Student: Which surface of the target, a HIRAN domain-containing protein from Amphimedon queenslandica, does this 67-residue minibinder cover?
Target: MIEVSSCIRGLHVYKEIWEPCICEELVCSRQLNNPHDCYAVAVCKTGTTVGHVPKILSRLCWLFLNKSGTEIKCFVTGTRRYSSDWLKVVLRYHAGLSLLEELLNKLLKLLLI
Starting binder: SKIIKLLLDIGSQKVIKLLELYFEFDENGLSSIDRKKKIRSFKLITDEEQEKVIEIFEEHEKKVKNQ

The predicted pose of the binder on its target:
């Protein structure tokens, strides 16, 4: 299992339908018909979009979710700050890709030395 | 399994982009030649690092096939 510290963007758009709670669990879903970003990944509460994955991770998340049997859970780790359009989360990648962690570790070892 | 934390810092952008390439290769059914060509065009890493990434992806593919 892979976890990534990140944030949810676009909170001001959804502020009237969602008040974030620490440890709240959300699900990431690809947006297949977004005219502004073909790799947009929405963060959803019970099927309703409440934010988006940041652009730096969005394409990776989209491509990961394109594989069958994959899921990205999103866990709220921070509180909404006044005037902030982002919220701290942890993205948890779930897959039957048992060798993915080994691949990631090898790439990190190579590139961060 | 081990929890691996990625930061949105400078070093993780290279790994993020390489993982994007990995998932694209799988989805597009690219030949070994085409995959090597794309990695060799990845200019965020050195030529030596490109060759090592090729080896890492090839060893991973062998392990997946042997599962």
């Amino acid at each position: 299992m892979i976890e990534v510290s990140s944030c949810i963007r676009g909170l001001h758009v959804y502020k009237e339908i969602w008040e974030p709670c620490i440890c709240e669990e959300l699900v990431c879903s690809r947006q297949l018909n977004n005219p502004h970003d073909c790799y947009a990944v929405a963060v959803c509460k019970t099927g309703t979009t409440v934010g988006h994955v940041p652009k730096i991770l969005s394409r990776l998340c989209w491509l990961f979710l394109n594989k069958s049997g994959t899921e990205i859970k999103c866990f709220v780790t921070g509180t909404r700050r006044y005037s902030s359009d982002w919220l701290k989360v942890v993205l948890r990648y779930h897959a039957g890709l048992s060798l993915l962690e080994e691949l990631l570790n090898k790439l990190l070892k190579l590139l961060l030395i | 399994s081990k929890i691996i934390k990625l930061l949105l810092d400078i070093g993780s952008q290279k790994v993020i982009k390489l993982l994007e390439l990995y998932f694209e290769f799988d989805e597009n059914g690219l030949s070994s030649i085409d995959r090597k060509k794309k990695i060799r065009s990845f200019k965020l890493i050195t030529d030596e690092e490109q060759e090592k990434v090729i080896e890492i992806f090839e060893e991973h593919e062998k392990k997946v096939k042997n599962q």

Tutor: It covers the target's N-terminal strand and a leucine-rich face formed by two helical stretches, around L60 and L107. The binder meets them with its first strand and helices 1 and 3. All structures and binding outcomes here are computed, not measured. Each candidate is compared with the parent, the best design so far.

Student: What happens with L19F/D26E/K52A/I56P?

Tutor: It comes out far behind in the prediction, with no reliable placement on the target. In the parent, helix 1 sets L19 against target L60 and L107 and pairs D26 with target K67. On helix 3, K52 touches target L110, and I56 touches target K106 and L107. Proline could disrupt that helix, but no edit is isolated.

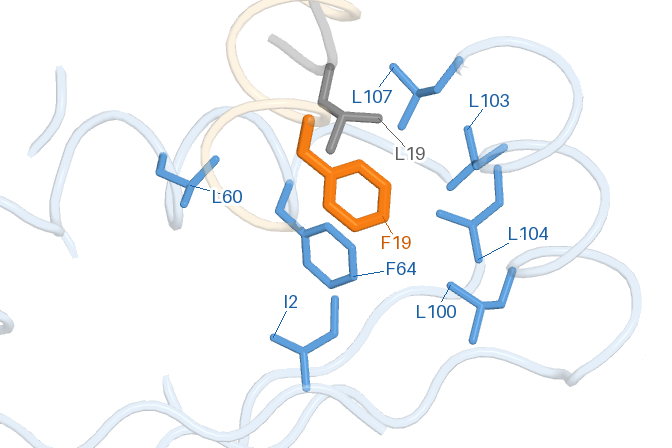
L19F near target L60, L104 and L107, with the old side chain gray, the new one orange and target residues blue. Each close-up shows one of several predicted models, with close polar atoms joined by dashes; the text counts only contacts that most of the models share.

Student: And E20A alone, on helix 1?

Tutor: This candidate also lands far behind, and the model cannot dock it with confidence. Binder E20 lies against target R59, L60 and L63 and forms a salt bridge with R59. Alanine has neither that reach nor that charge, which may matter in this particular parent.

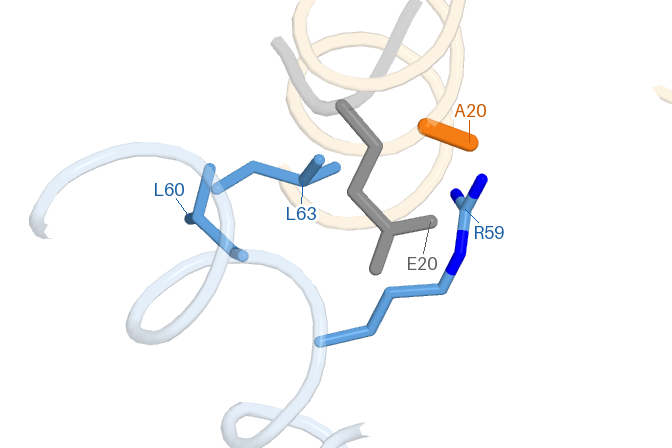
E20A laid onto the parent's pose, near target R59, L60 and L63.

Student: How does E20R/Y22R/E27M/K63D fare?

Tutor: The prediction puts it far behind, without a trustworthy complex. The parent's E20, E27 and K63 form salt bridges with target R59, K67 and E102 respectively, and the edits remove or reverse those charges. Binder Y22, which rests on target L103, becomes charged too. Any of these could contribute.

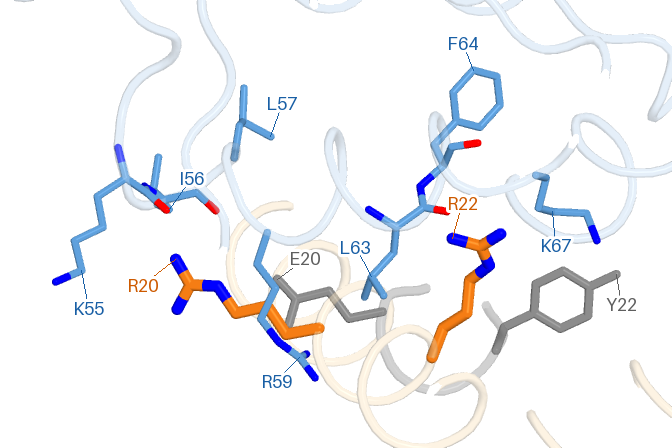
E20R and Y22R laid onto the parent's pose, with target R59, L63 and F64.

Student: What about H60F, on helix 3?

Tutor: It comes out about level, so the parent stays. The histidine contacts target L99 and L103, and phenylalanine keeps both and adds L100. A nonpolar ring suits these leucines, yet here it brings no clear predicted gain.

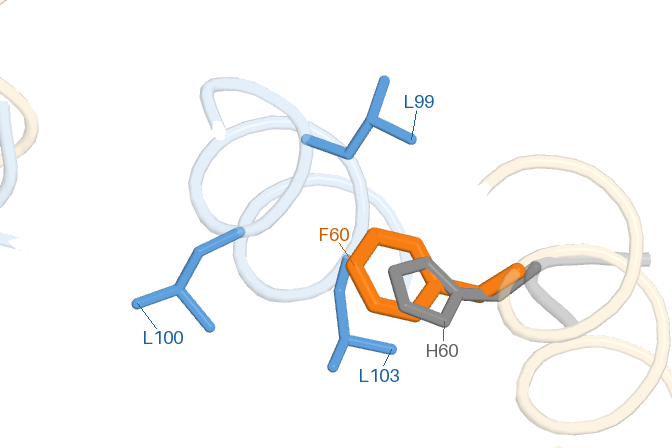
H60F beside target L99, L100 and L103.

Student: What does L7K do in the first strand?

Tutor: It comes out ahead in the prediction and becomes the parent. The leucine has no consistent target contact, and lysine only grazes target S5. Elsewhere, binder L6, L8 and V15 pick up target I2, V4 and L111 respectively, while binder I16 loses target L57. Lysine may suit a position with little to bury, but its own contact hardly explains the gain.

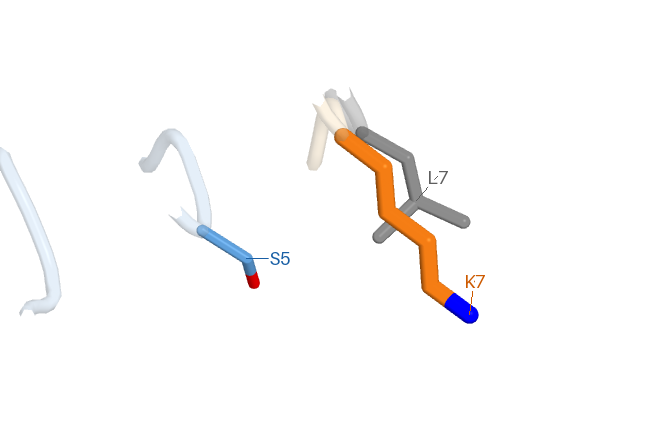
L7K beside target S5.

Student: And V15P, early in helix 1?

Tutor: That falls far behind, with no dependable binding arrangement. Binder V15 nestles against target L108 and L111. Proline is also nonpolar, but it restricts the backbone and lacks an amide hydrogen, so this parent may accommodate it poorly.

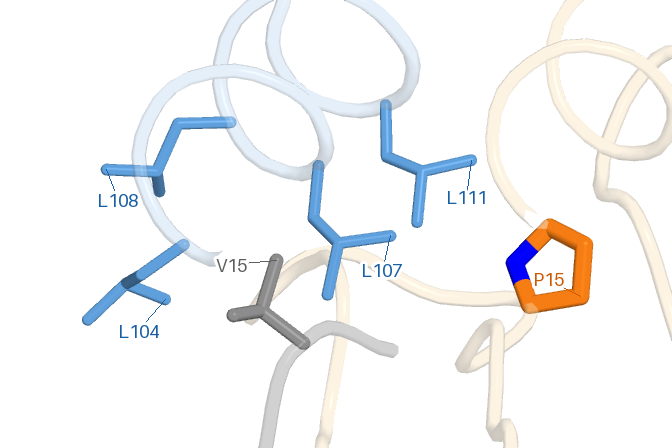
V15P laid onto the parent's pose, near target L107, L108 and L111.

Student: What about S1A, at the binder's tip?

Tutor: The prediction is essentially unchanged, and the edit is not kept. Serine only brushes target E101, and alanine has no lasting contact. Binder V15 also loses target L111, at no evident cost.

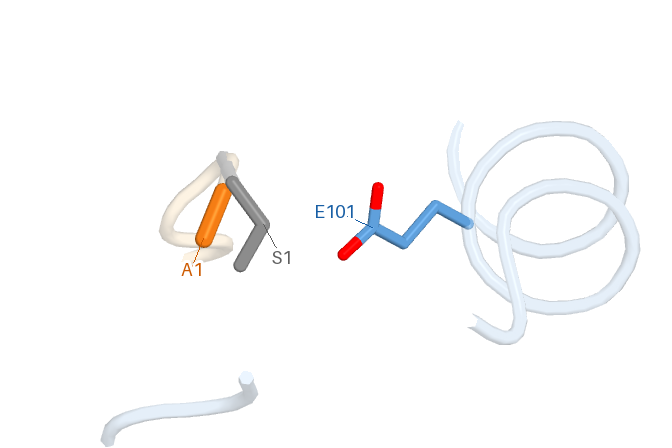
S1A near target E101.

Student: How does I4A/V15P/E20D/H60Q do?

Tutor: It trails far behind, and its placement is uncertain. Binder I4 pairs its backbone with target M1 and E3 and rests its side chain on target E101 and L104, where alanine would fill less space. E20D shortens the acid facing target R59, and H60Q removes the ring beside target L99 and L103. V15P alone already sets this parent far back, so the others cannot be judged.

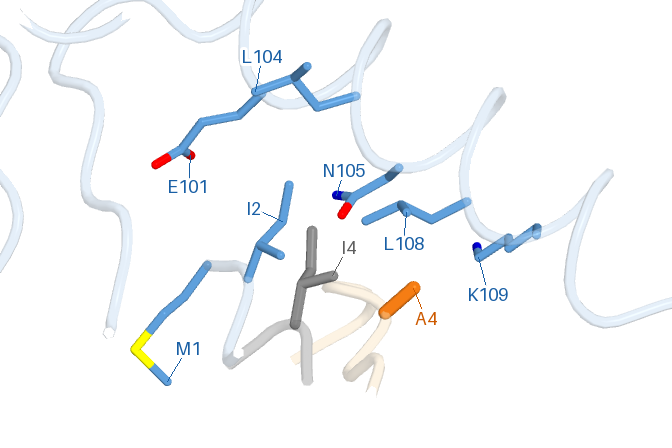
I4A near target M1, E101 and L104.

Student: And Q13D/V15H/E20K, all on helix 1?

Tutor: Far behind is where this comes out, again without a credible docking. The edits would put an acid by target I56, a polar ring by target L108 and L111, and a positive charge by target R59. Each is a plausible mismatch, though none is tested separately.

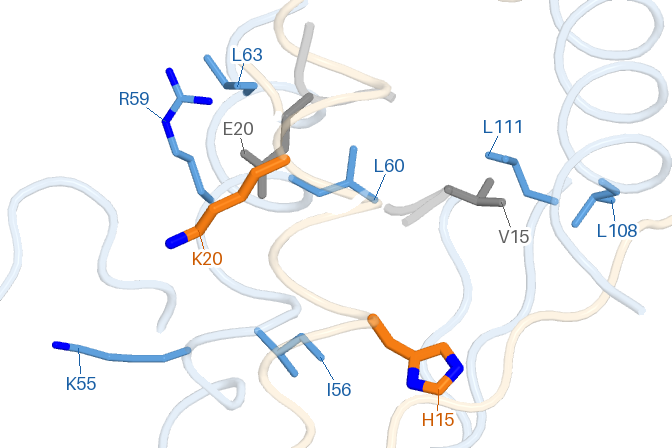
V15H and E20K laid onto the parent's pose, with target R59, L108 and L111.

Student: What does L6K do in the strand?

Tutor: It comes out behind in the prediction. Binder L6 touches target I2 and V4 and makes backbone hydrogen bonds with target E3 and S5, whereas lysine merely skims target M1. Binder K2 and I3 lose contacts with that strand too. A charge in this nonpolar spot seems to unsettle the strand pairing.

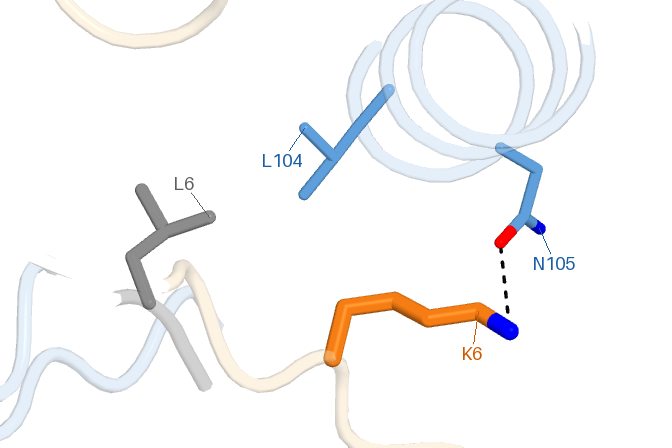
L6K with the old binder laid onto the new pose, near target L104 and N105.

Student: What about I4V/E20S/Y22R/K63Q?

Tutor: The model places it far behind and finds no convincing complex. Valine trims the strand side chain beside target L104, and arginine replaces the helix 1 ring against target L100 and L103. Serine and glutamine give up the charges paired with target R59 and E102. Their separate effects are unknown.

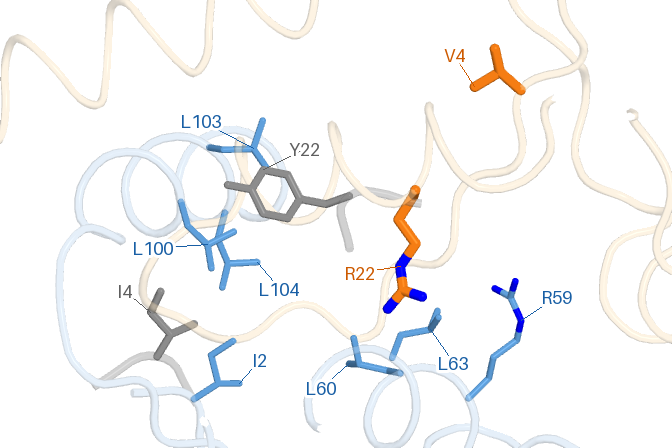
I4V and Y22R laid onto the parent's pose, with target L100, L103 and L104.

Student: And L6N/I16M/E20W/K63D?

Tutor: This one comes out far behind. Binder N6 has no steady hold on the target, and binder K2 and I4 lose backbone hydrogen bonds to the target strand. Binder W20 keeps only a contact with target R59, minus the salt bridge, and D63 puts an acid near target E102. Binder M16 adds target L57 to L60, but the strand losses resemble those with L6K and may outweigh it.

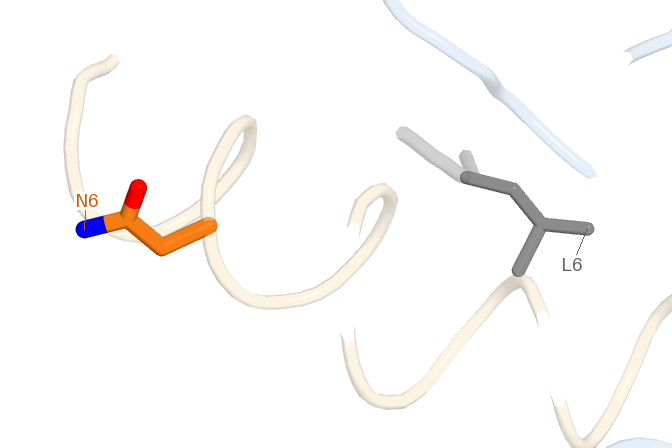
L6N with the old binder laid onto the new pose, and no target residue close enough to draw.

Student: How does I3L/F23L/H60F fare?

Tutor: It moves ahead in the prediction, and all these edits carry forward. In the strand, L3 keeps the contacts with target M1 and E3. On helix 1, the smaller L23 retains target L63 and F64 but lets go of L60, K67 and L100. Binder F60 reaches target E102 and K106 as well as L99 and L103. H60F alone was neutral in an earlier parent, so the gain may come from the other edits or the combination.

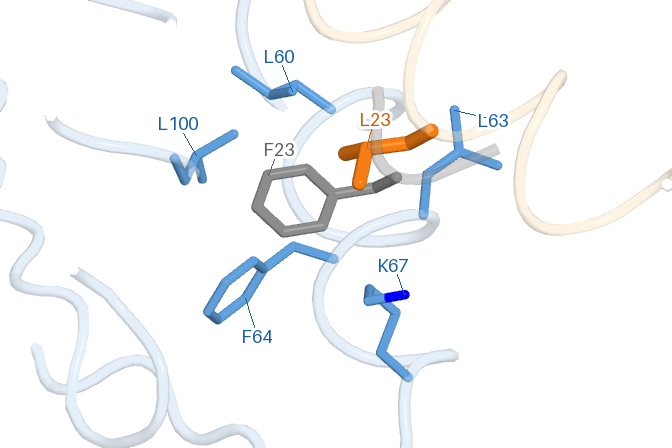
F23L with target L60, L63, F64, K67 and L100.

Student: What happens with S12I/L19I/Y22W/K52I?

Tutor: It drops far behind. On helix 1, I12 gains target L108 and I19 adds target L104, but W22 loses the tyrosine's contact with target L103. Binder I52 still touches target L110. The binder shifts, with L3 leaving target M1 and E3, and I4 losing its backbone bond to target M1. The added nonpolar contact apparently does not make up for those losses.

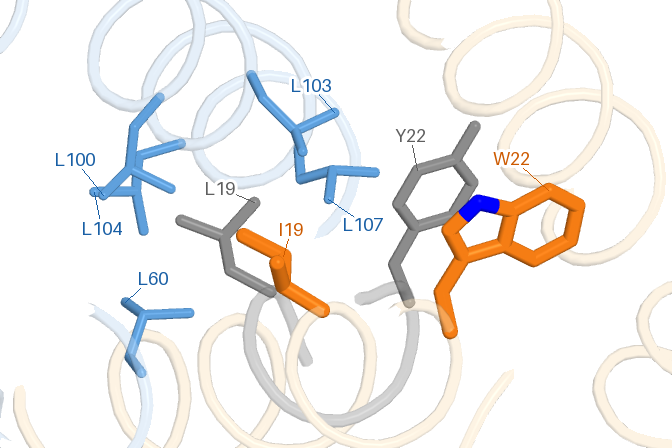
L19I and Y22W with target L60, L103, L104 and L107.

Student: And K5R/G11R/V15P/E20A?

Tutor: It comes out ahead in the prediction and becomes the parent. Binder K5 scarcely reaches target E3, whereas R5 forms a salt bridge with it. At the start of helix 1, R11 touches target L112, where glycine had no steady contact. Binder P15 meets target L108 and L111, while this parent's valine meets only L108. Binder A20 still touches target R59 and L60, without L63 or the salt bridge, and binder L8 gains a backbone hydrogen bond to target S5.

V15P and E20A each fell far behind alone in earlier parents, so their effects seem to depend on the surrounding sequence. Firmer strand pairing might compensate for them, but no edit can be credited individually.

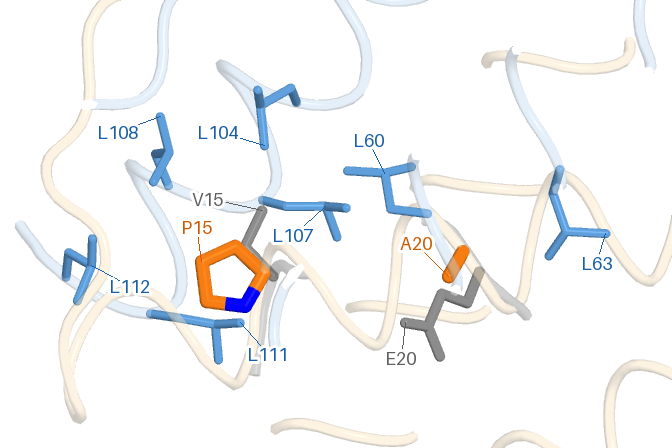
V15P and E20A with target L60, L63, L108 and L111.

Student: What about L6I, back in the strand?

Tutor: The prediction leaves it far behind, with no reliable fit. The parent's L6 makes backbone hydrogen bonds with target E3 and S5. Isoleucine is just as nonpolar and usually suits strands, so these contacts do not explain the loss. Its branching near the backbone may fit poorly, suggesting that shape matters here as well as polarity.

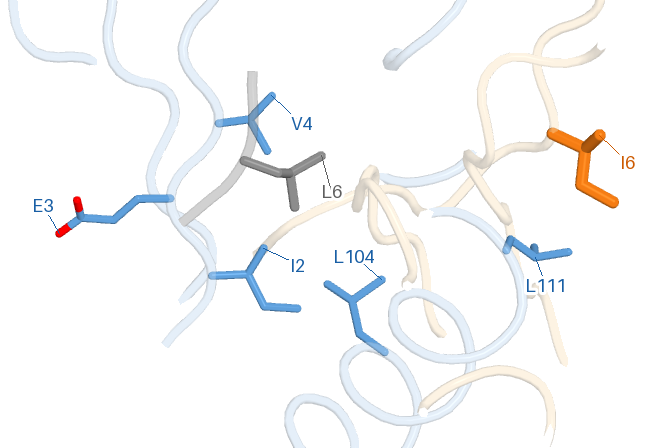
L6I laid onto the parent's pose, near target E3, V4 and L104.

Student: And E24Y/E27H/I56Y/F60M?

Tutor: It comes out far behind, and the model cannot settle on a complex. On helix 1, the edits replace the acids that form a salt bridge with target R59 and a hydrogen bond with target N66. On helix 3, they put a bulky ring by target K106 and L110 and remove the ring by target L99 and L103. Lost polar pairing or altered packing could be responsible.

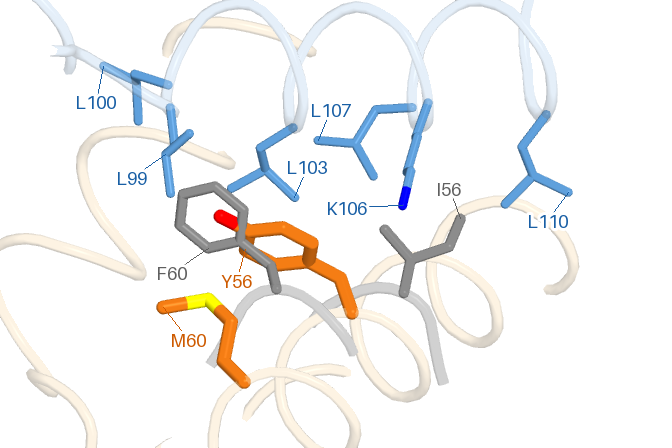
I56Y and F60M laid onto the parent's pose, with target L99, L103, K106 and L110.

Student: Which design is best overall?

Tutor: The one carrying I3L/K5R/L7K/G11R/V15P/E20A/F23L/H60F. It comes out far ahead of the start in the prediction, and its modelled interface is confident.
Final binder: SKLIRLKLDIRSQKPIKLLALYLEFDENGLSSIDRKKKIRSFKLITDEEQEKVIEIFEEFEKKVKNQ

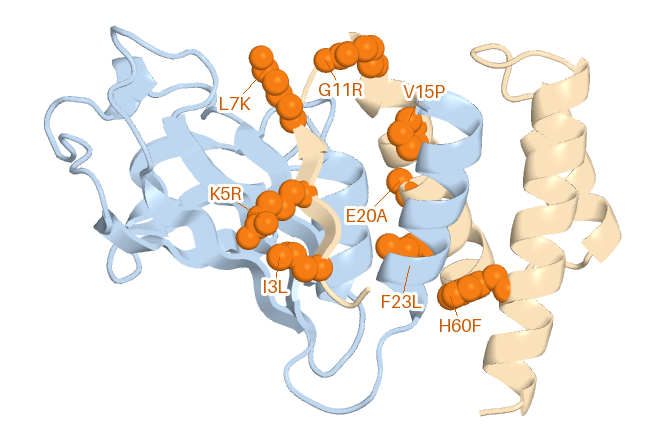
The whole final complex, with the target pale blue, the binder pale orange and side chains that differ from the start as orange spheres.

Student: So what does this target want from a binder?

Tutor: The predictions favor a strand whose backbone pairs with target M1, E3 and S5, with nonpolar side chains at binder positions 3, 4 and 8 and leucine specifically at 6. Lysine is favored at 7 and, in the final model, forms a salt bridge with target D85, while binder R5 pairs with target E3.

The target's leucine-rich face is covered by nonpolar and aromatic side chains: binder P15, I16, L18, L19, Y22 and L23 on helix 1, and V53, I56, F57 and F60 on helix 3. Around them, binder E24, D26 and K63 complement target R59, K67 and E102, and binder E27 hydrogen-bonds to target N66. Most of these are supported by modelled contacts rather than isolated edits.

The predictions argue against replacing binder L6 or loosening the strand pairing and, less directly, against placing like charges by target R59 or E102. They support proline at binder position 15 and alanine at 20 only in combination with the other retained edits.